Scientist: The target is a DUF1273 domain-containing protein from Anaerotignum, possibly just one domain of it: MGRKCFFIGHRDAPFEIYDDLCDVIEQHISKFGVTEFYVGNHGSFDFMAGRAVGVFKKKYANISLYLCLAYYPKKKLELPAYFDGSYLPEGQEMVPYRVAIPRLNRYMIAHSDFVIAYVKNITGGAYVSLEYAEKLQKQGKLHVWKLI

The starting minibinder has 70 residues: QLSVRVYPFLIELLPDGRVRVTTAGDDGGRRFTYPLDDEDFIRRLRRIAEDDPAARAFYEEVARERRRRQ

Backbone model:
Amino acid sequence: MGRKCFFIGHRDAPFEIYDDLCDVIEQHISKFGVTEFYVGNHGSFDFMAGRAVGVFKKKYANISLYLCLAYYPKKKLELPAYFDGSYLPEGQEMVPYRVAIPRLNRYMIAHSDFVIAYVKNITGGAYVSLEYAEKLQKQGKLHVWKLI
Amino acid sequence: QLSVRVYPFLIELLPDGRVRVTTAGDDGGRRFTYPLDDEDFIRRLRRIAEDDPAARAFYEEVARERRRRQ
Repeated sequence: MGRKCFFIGHRDAPFEIYDDLCDVIEQHISKFGVTEFYVGNHGSFDFMAGRAVGVFKKKYANISLYLCLAYYPKKKLELPAYFDGSYLPEGQEMVPYRVAIPRLNRYMIAHSDFVIAYVKNITGGAYVSLEYAEKLQKQGKLHVWKLI
Repeated sequence: QLSVRVYPFLIELLPDGRVRVTTAGDDGGRRFTYPLDDEDFIRRLRRIAEDDPAARAFYEEVARERRRRQ
């Protein structure tokens, strides 16, 4: 069974982290056996992570990349070709709109083997998600890799 | 003005010799600007150029501009 990785990061993550993000993703593929990547659709960190996995799908066999959905899309999704599809967690369709994204993030963190995170602020949704991921890491349930 | 689109990036060589990177997003604050002598930026741009033919052509234009301004 392959391992699963989720991403947590700022909506305004800067271009300069892209190189390090690529290196960390490749380590998760080649050294940690990750085969399934799950990314949100909520800003520059997510978009950079998706592109980076897409590049490595050309180099490594059996890599999958899914866009995580907080709710049913109102329109047909236009995904970059490197996505294998979208993923709506079971039960997520019943979550109220205002909390859909936080609930998605908690679900994905709880169902992943790895989290790659870029969080520089001690407030906001990315920080809340990172706190939850680190709690589960202390319980031995997943590994968190923090980008500097 | 010379530019290239490599989703999620729009990369522009500005007349004053800086490079502007715009990353796609909803909240508008994802534009960053780098001088041509920023070697870390140039290395990162080269990584993108390795993966995309249009980005490679843009990288070569950036390299020419760096030499012109030396």

What does the site look like?

Colleague: Target F15, Y18, F47 and M48 form a hydrophobic patch on helices, with R51 alongside. Acidic E16, D19 and D23 lie along one side, and R11, D12 and P14 sit in a loop. All structures and effects here are computed, not measured by experiment.

Scientist: The first round makes F9->Q and R44->K in the binder. Strand residue F9 packs against target F15, Y18, M48 and R51, while helical R44 touches target F15, E16 and D19. What happens to affinity?

Colleague: It is predicted to fall sharply, with no reliable binding pose. Polar glutamine probably suits the hydrophobic patch poorly, though lysine may contribute.

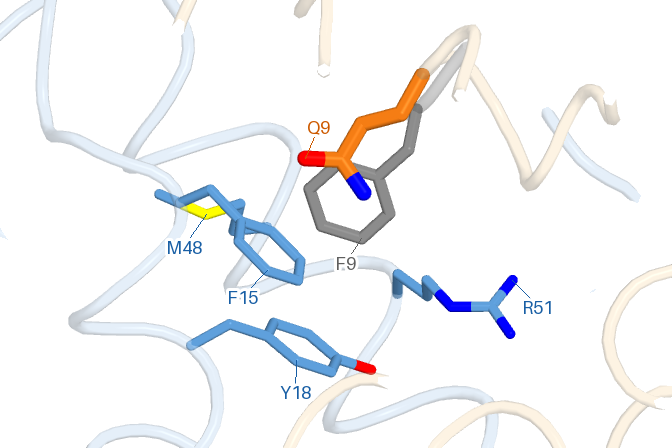
Binder F9->Q, overlaid on the earlier pose near target F15, Y18, M48 and R51, with the old side chain gray, the new one orange and target residues blue. These views use one predicted model apiece and draw its polar contacts as dashes; only those that persist from model to model count as bonds in the text.

Scientist: Back on the starting design, take P8->W with F9->Y. Loop residue P8 lies against target F47, M48 and R51. Weaker or stronger?

Colleague: Much weaker in the prediction, and the binder finds no clear placement. Both substitutions add bulk where there may be little room.

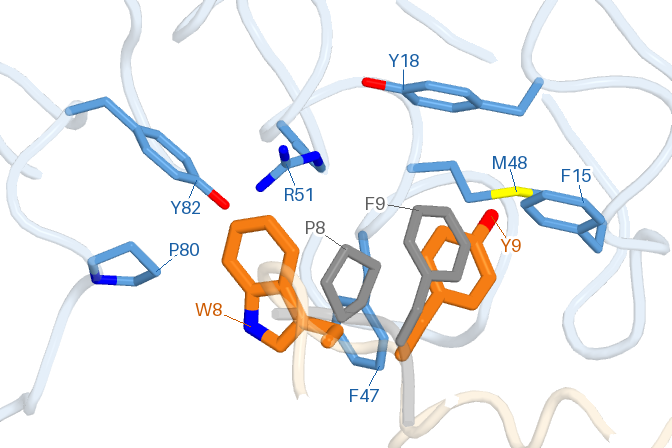
P8->W and F9->Y on the earlier pose, near target F15, Y18, F47, M48 and R51.

Scientist: V21, on a binder strand, touches target F15. How does V21->W affect the favourability of binding?

Colleague: Computed favourability drops steeply, leaving no dependable pose. Tryptophan is probably too large for this spot.

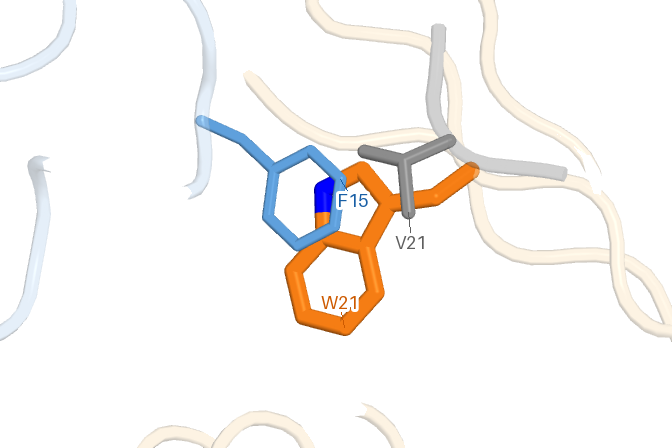
V21->W beside target F15.

Scientist: What do D26->Y and F32->Y do to affinity? Binder loop residue D26 grazes target R11, and strand residue F32 rests on target P14.

Colleague: They raise predicted affinity, making this the best design so far. Y26 packs against target R11, and Y32 reaches target F15 as well as P14. An aromatic face can lie along an arginine, but either substitution could be responsible.

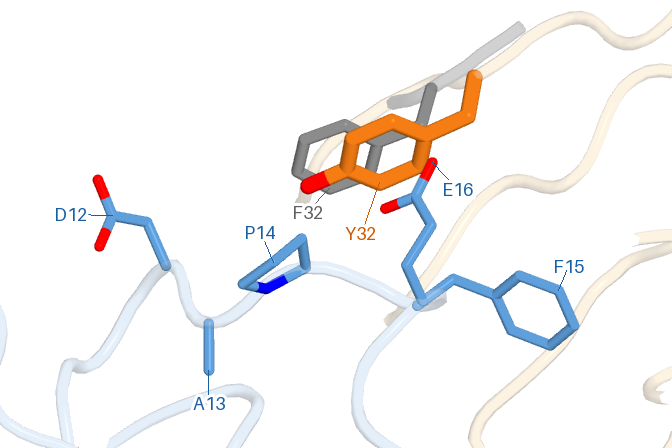
F32->Y near target P14 and F15.

Scientist: From there, Y26->V and R47->Y. Y26 has that R11 contact, and the binder's helical R47 touches target C22 and forms salt bridges with target D19 and D23. Weaker or stronger?

Colleague: Weaker, as modelled. V26 touches target H42 instead of R11, and Y47 keeps its packing but offers D23 only a hydrogen bond. Losing those charge pairs plausibly outweighs new bonds elsewhere, including a salt bridge from binder R44 to target D19.

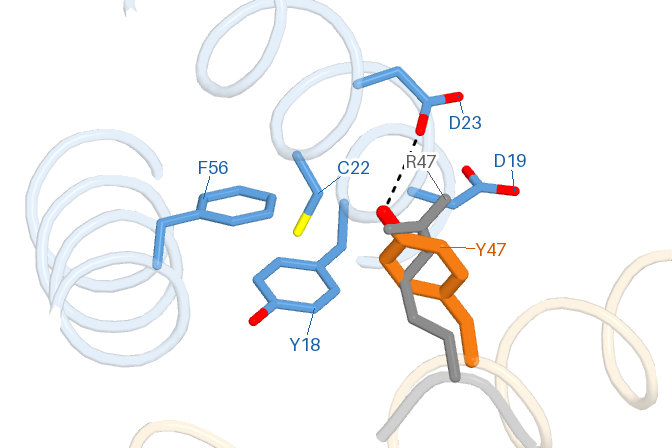
R47->Y near target D19, C22 and D23.

Scientist: Consider V21->H, at the contact with target F15, plus R30->E, where the binder's strand arginine pairs with target D12. How is favourability affected?

Colleague: It is predicted to plunge, and no convincing complex forms. Histidine brings polarity to a hydrophobic contact, while glutamate may repel D12.

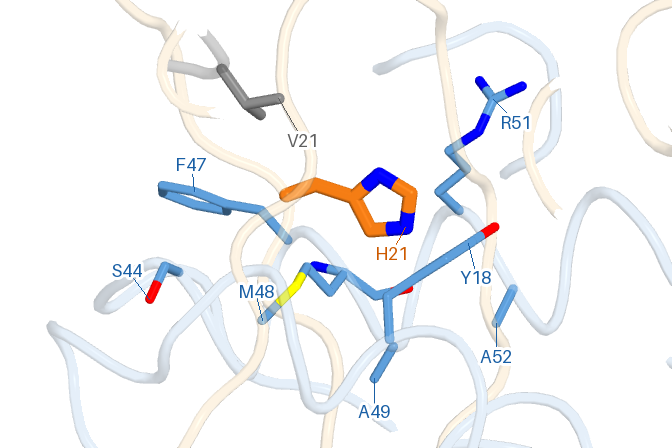
V21->H on the earlier pose, with target Y18, F47, M48 and R51.

Scientist: What about affinity with D27->Q and Y32->L? Binder loop residue D27 has no steady target contact, and Y32 packs on target P14 and F15.

Colleague: Predicted affinity rises greatly, and this becomes the best design so far. Q27 still has no steady partner, L32 only brushes target P14, F15 and E16, and binder R30 loses its hold on target D12. The contacts don't explain the gain.

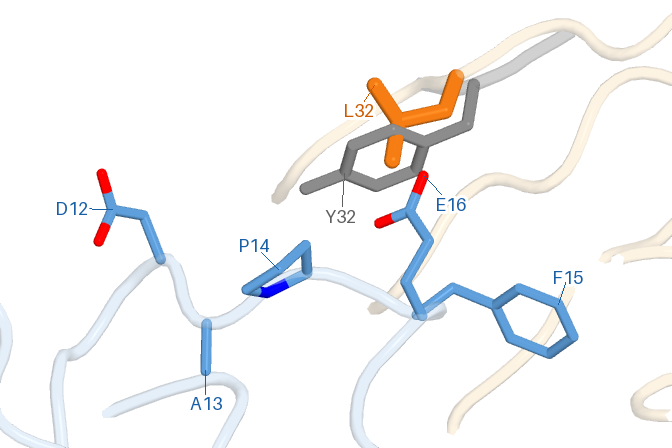
Y32->L near target P14, F15 and E16.

Scientist: On that design, Y7->V with F9->R. Binder loop residue Y7 touches target F47 and P80, with a backbone hydrogen bond to target R51, and F9 sits in the hydrophobic patch. Weaker or stronger?

Colleague: Far weaker, by prediction, with no trustworthy pose. Arginine would put a charge in the patch beside target R51, and valine has less reach than tyrosine.

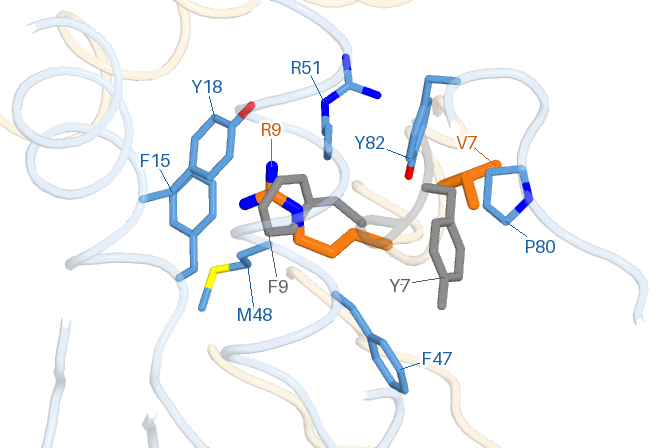
Y7->V and F9->R on the earlier pose, near target F15, F47, R51 and P80.

Scientist: Binder R44 now packs against target F15 and E16 and hydrogen-bonds to E16's backbone. How does R44->Q alone affect favourability?

Colleague: It goes up in the model, giving a new best design so far. Q44 hydrogen-bonds to the backbone of target E16, Y18 and D19, while binder R30, D40 and R43 gain packing. A neutral amide can both donate and accept hydrogen bonds, which probably suits the exposed backbone near this helix's start.

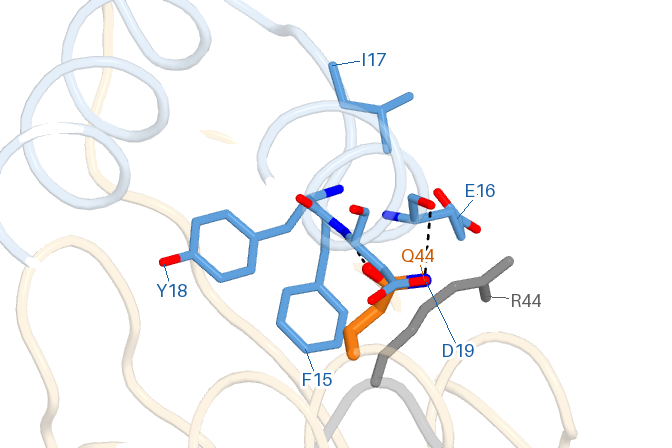
R44->Q beside target F15, E16, Y18 and D19.

Scientist: Keeping Q44, what do Y26->F and I48->A do to affinity? Y26 lies against target R11, and the binder's helical I48 against target F15 and Y18.

Colleague: They greatly reduce predicted affinity. F26 still packs on R11, whereas A48 loses both aromatic neighbours and makes just a backbone hydrogen bond with target R51. That points to lost hydrophobic bulk at 48, without isolating it.

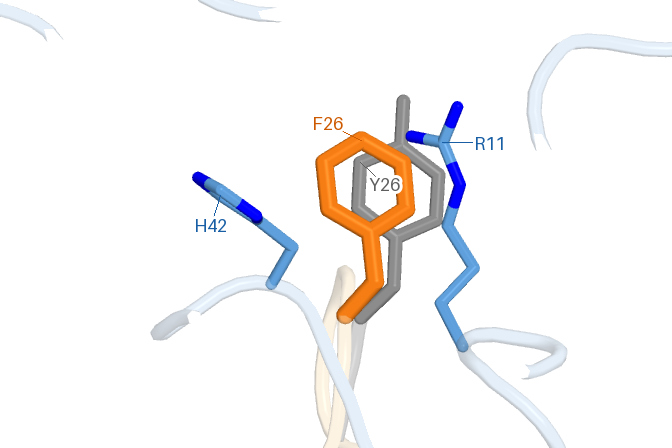
Y26->F near target R11 and H42.

Scientist: Next come A24->D and G25->D in a binder loop. A24 touches target F47 and has a backbone hydrogen bond to target S44, while G25 skims target R11, G43, S44 and F47. Weaker or stronger?

Colleague: Weaker, the model says. D24 stays on F47 but loses the hydrogen bond. Binder D25 and Q27 engage target R11, and Y26 lets go of it. Two carboxylates may be costly to bury here.

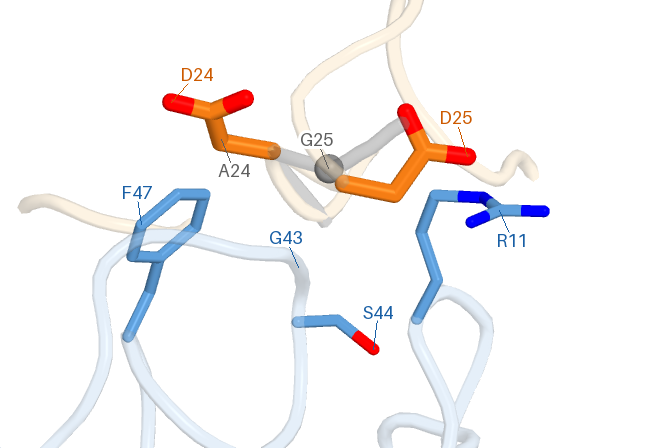
A24->D and G25->D near target R11, S44 and F47.

Scientist: Binder P8 and A24 both touch target F47. How does favourability respond to P8->F with A24->Y?

Colleague: It falls a long way in the prediction, and the pose becomes uncertain. Two rings may overcrowd a surface that small residues fit closely.

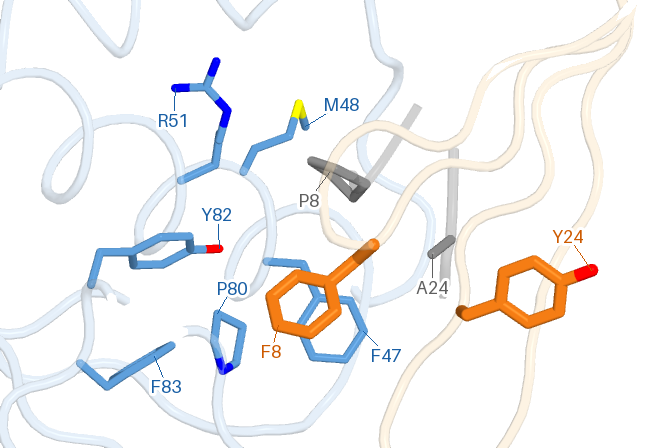
P8->F and A24->Y around target F47, M48 and R51.

Scientist: And affinity with A24->N, at that same contact, plus D52->A, where the binder's loop aspartate only grazes target R51?

Colleague: It is expected to drop sharply, with no reliable pose. A larger residue at 24 again accompanies a loss, but removing an acid near R51 could also matter.

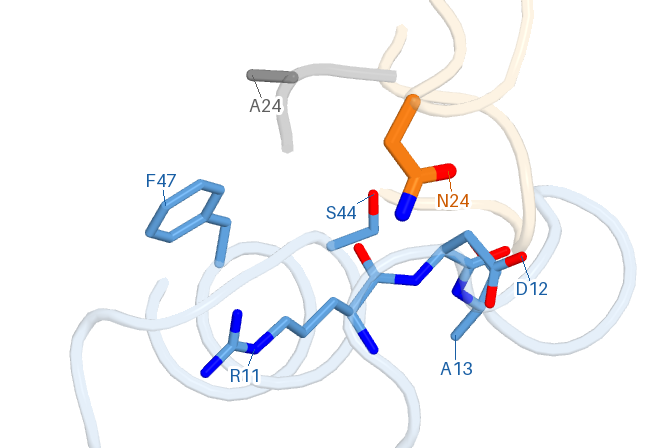
A24->N on the earlier pose, near target S44 and F47.

Scientist: V21->T keeps about the same size against target F15. Weaker or stronger?

Colleague: Much weaker, as computed, without a settled pose. Swapping a methyl for a hydroxyl is enough. Together with the tryptophan and histidine variants, that suggests position 21 needs to be both compact and nonpolar.

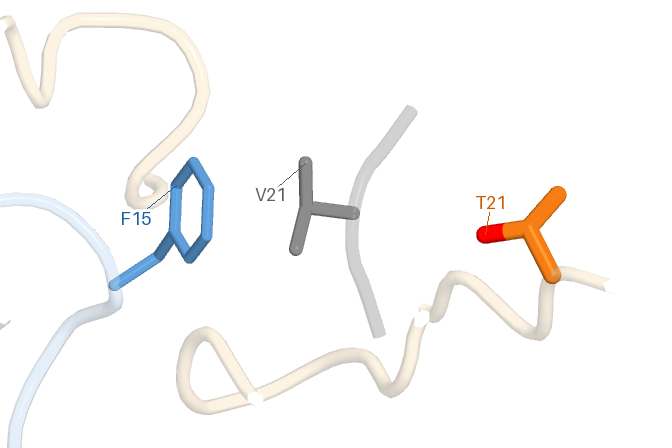
V21->T on the earlier pose, beside target F15.

Scientist: Binder Q44 has those hydrogen bonds to the target backbone at E16, Y18 and D19. How does Q44->E affect favourability?

Colleague: Predicted favourability goes down steeply. E44 keeps the bonds to Y18 and D19 but loses the one to E16, which binder R43 picks up. Glutamate lacks the amide donor and probably suffers repulsion from target E16 and D19.

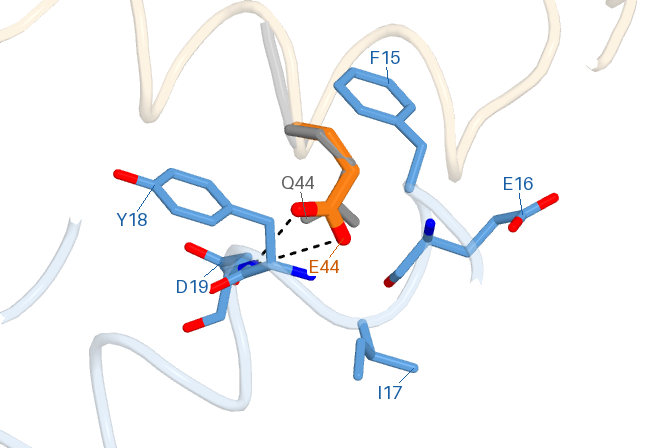
Q44->E beside target E16, Y18 and D19.

Scientist: What happens to affinity if Q44->E comes with D51->M? The binder's helical D51 forms a salt bridge with target R51 and touches target V55.

Colleague: Modelled affinity is again far below the best design so far, now with no credible pose. Methionine cannot form the salt bridge, which may compound the glutamate's cost.

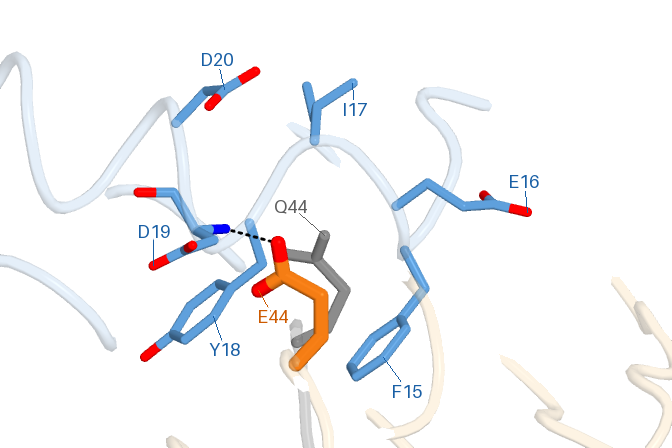
Q44->E near target E16, D19 and D20.

Scientist: Take F9->I, in the hydrophobic patch, with Y34->F. Binder strand residue Y34 packs on target F15 and E16 and hydrogen-bonds to E16. Weaker or stronger?

Colleague: Far weaker in the prediction, with the placement unresolved. Isoleucine may not fill the ring's space, and F34 lacks the hydrogen-bonding hydroxyl. Either could be the cause.

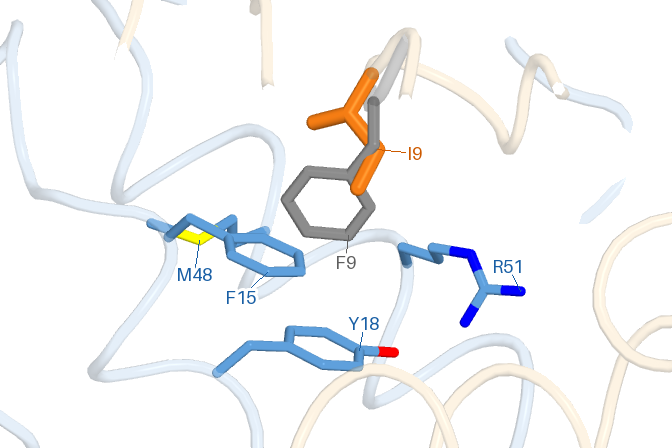
F9->I on the earlier pose, among target F15, Y18, M48 and R51.

Scientist: How is favourability affected by V6->W and Y7->Q? Binder strand residue V6 just brushes target R51, and Y7 touches target F47, P80 and R51.

Colleague: Computed favourability drops greatly, and the pose shifts. W6 reaches target F15, Y18 and R51, while Q7 keeps P80 and the backbone bond but loses F47. Binder P8 loses target M48 and R51, and F9 loses Y18, so tryptophan may be displacing better contacts.

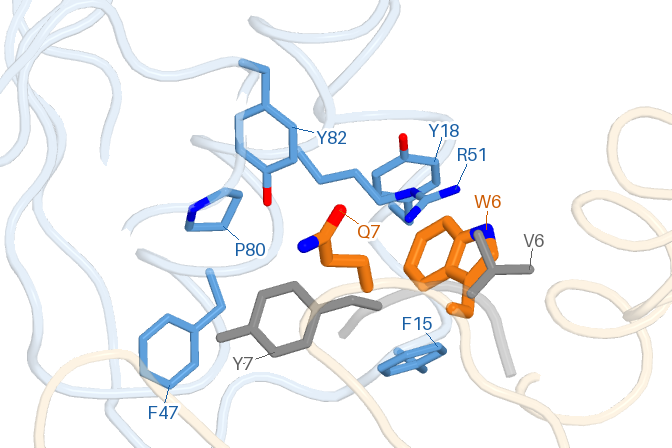
V6->W and Y7->Q near target F15, Y18, F47, R51 and P80.

Scientist: Which design comes out best overall?

Colleague: The one carrying D26->Y, D27->Q, F32->L and R44->Q. It has a confidently modelled interface and is predicted to bind far better than the start: QLSVRVYPFLIELLPDGRVRVTTAGYQGGRRLTYPLDDEDFIRQLRRIAEDDPAARAFYEEVARERRRRQ

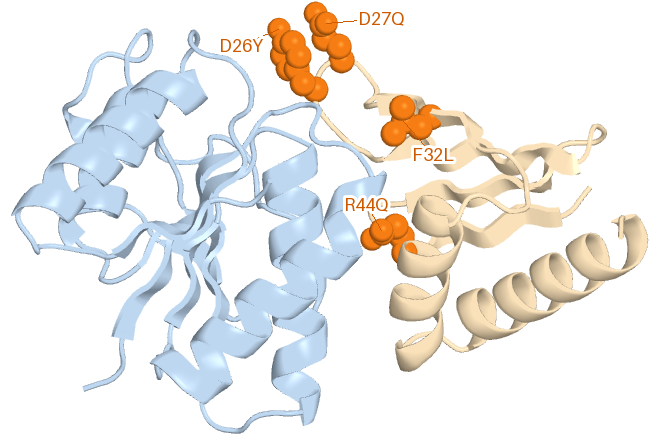
The final complex, with the target pale blue, the binder pale orange and side chains that differ from the start as orange spheres.

Scientist: So what does this target want from a binder?

Colleague: The predictions favour close hydrophobic packing around target F15, Y18, F47 and M48, supplied by binder Y7, P8, F9, V21, A24, F41 and I48. Along the acidic edge, they favour a neutral amide at binder 44 for the target backbone, with R43 and R47 pairing with target aspartates and Y34 bonding to target E16. Binder D51 meets target R51, an aromatic at 26 covers target R11, and Q27 with L32 helps for unclear reasons.

They disfavour bulk or polarity at binder 21 and negative charge at 44. Enlarging 6, 8 or 24, replacing F9 and shrinking I48 also look unwise, though that evidence comes only from paired substitutions.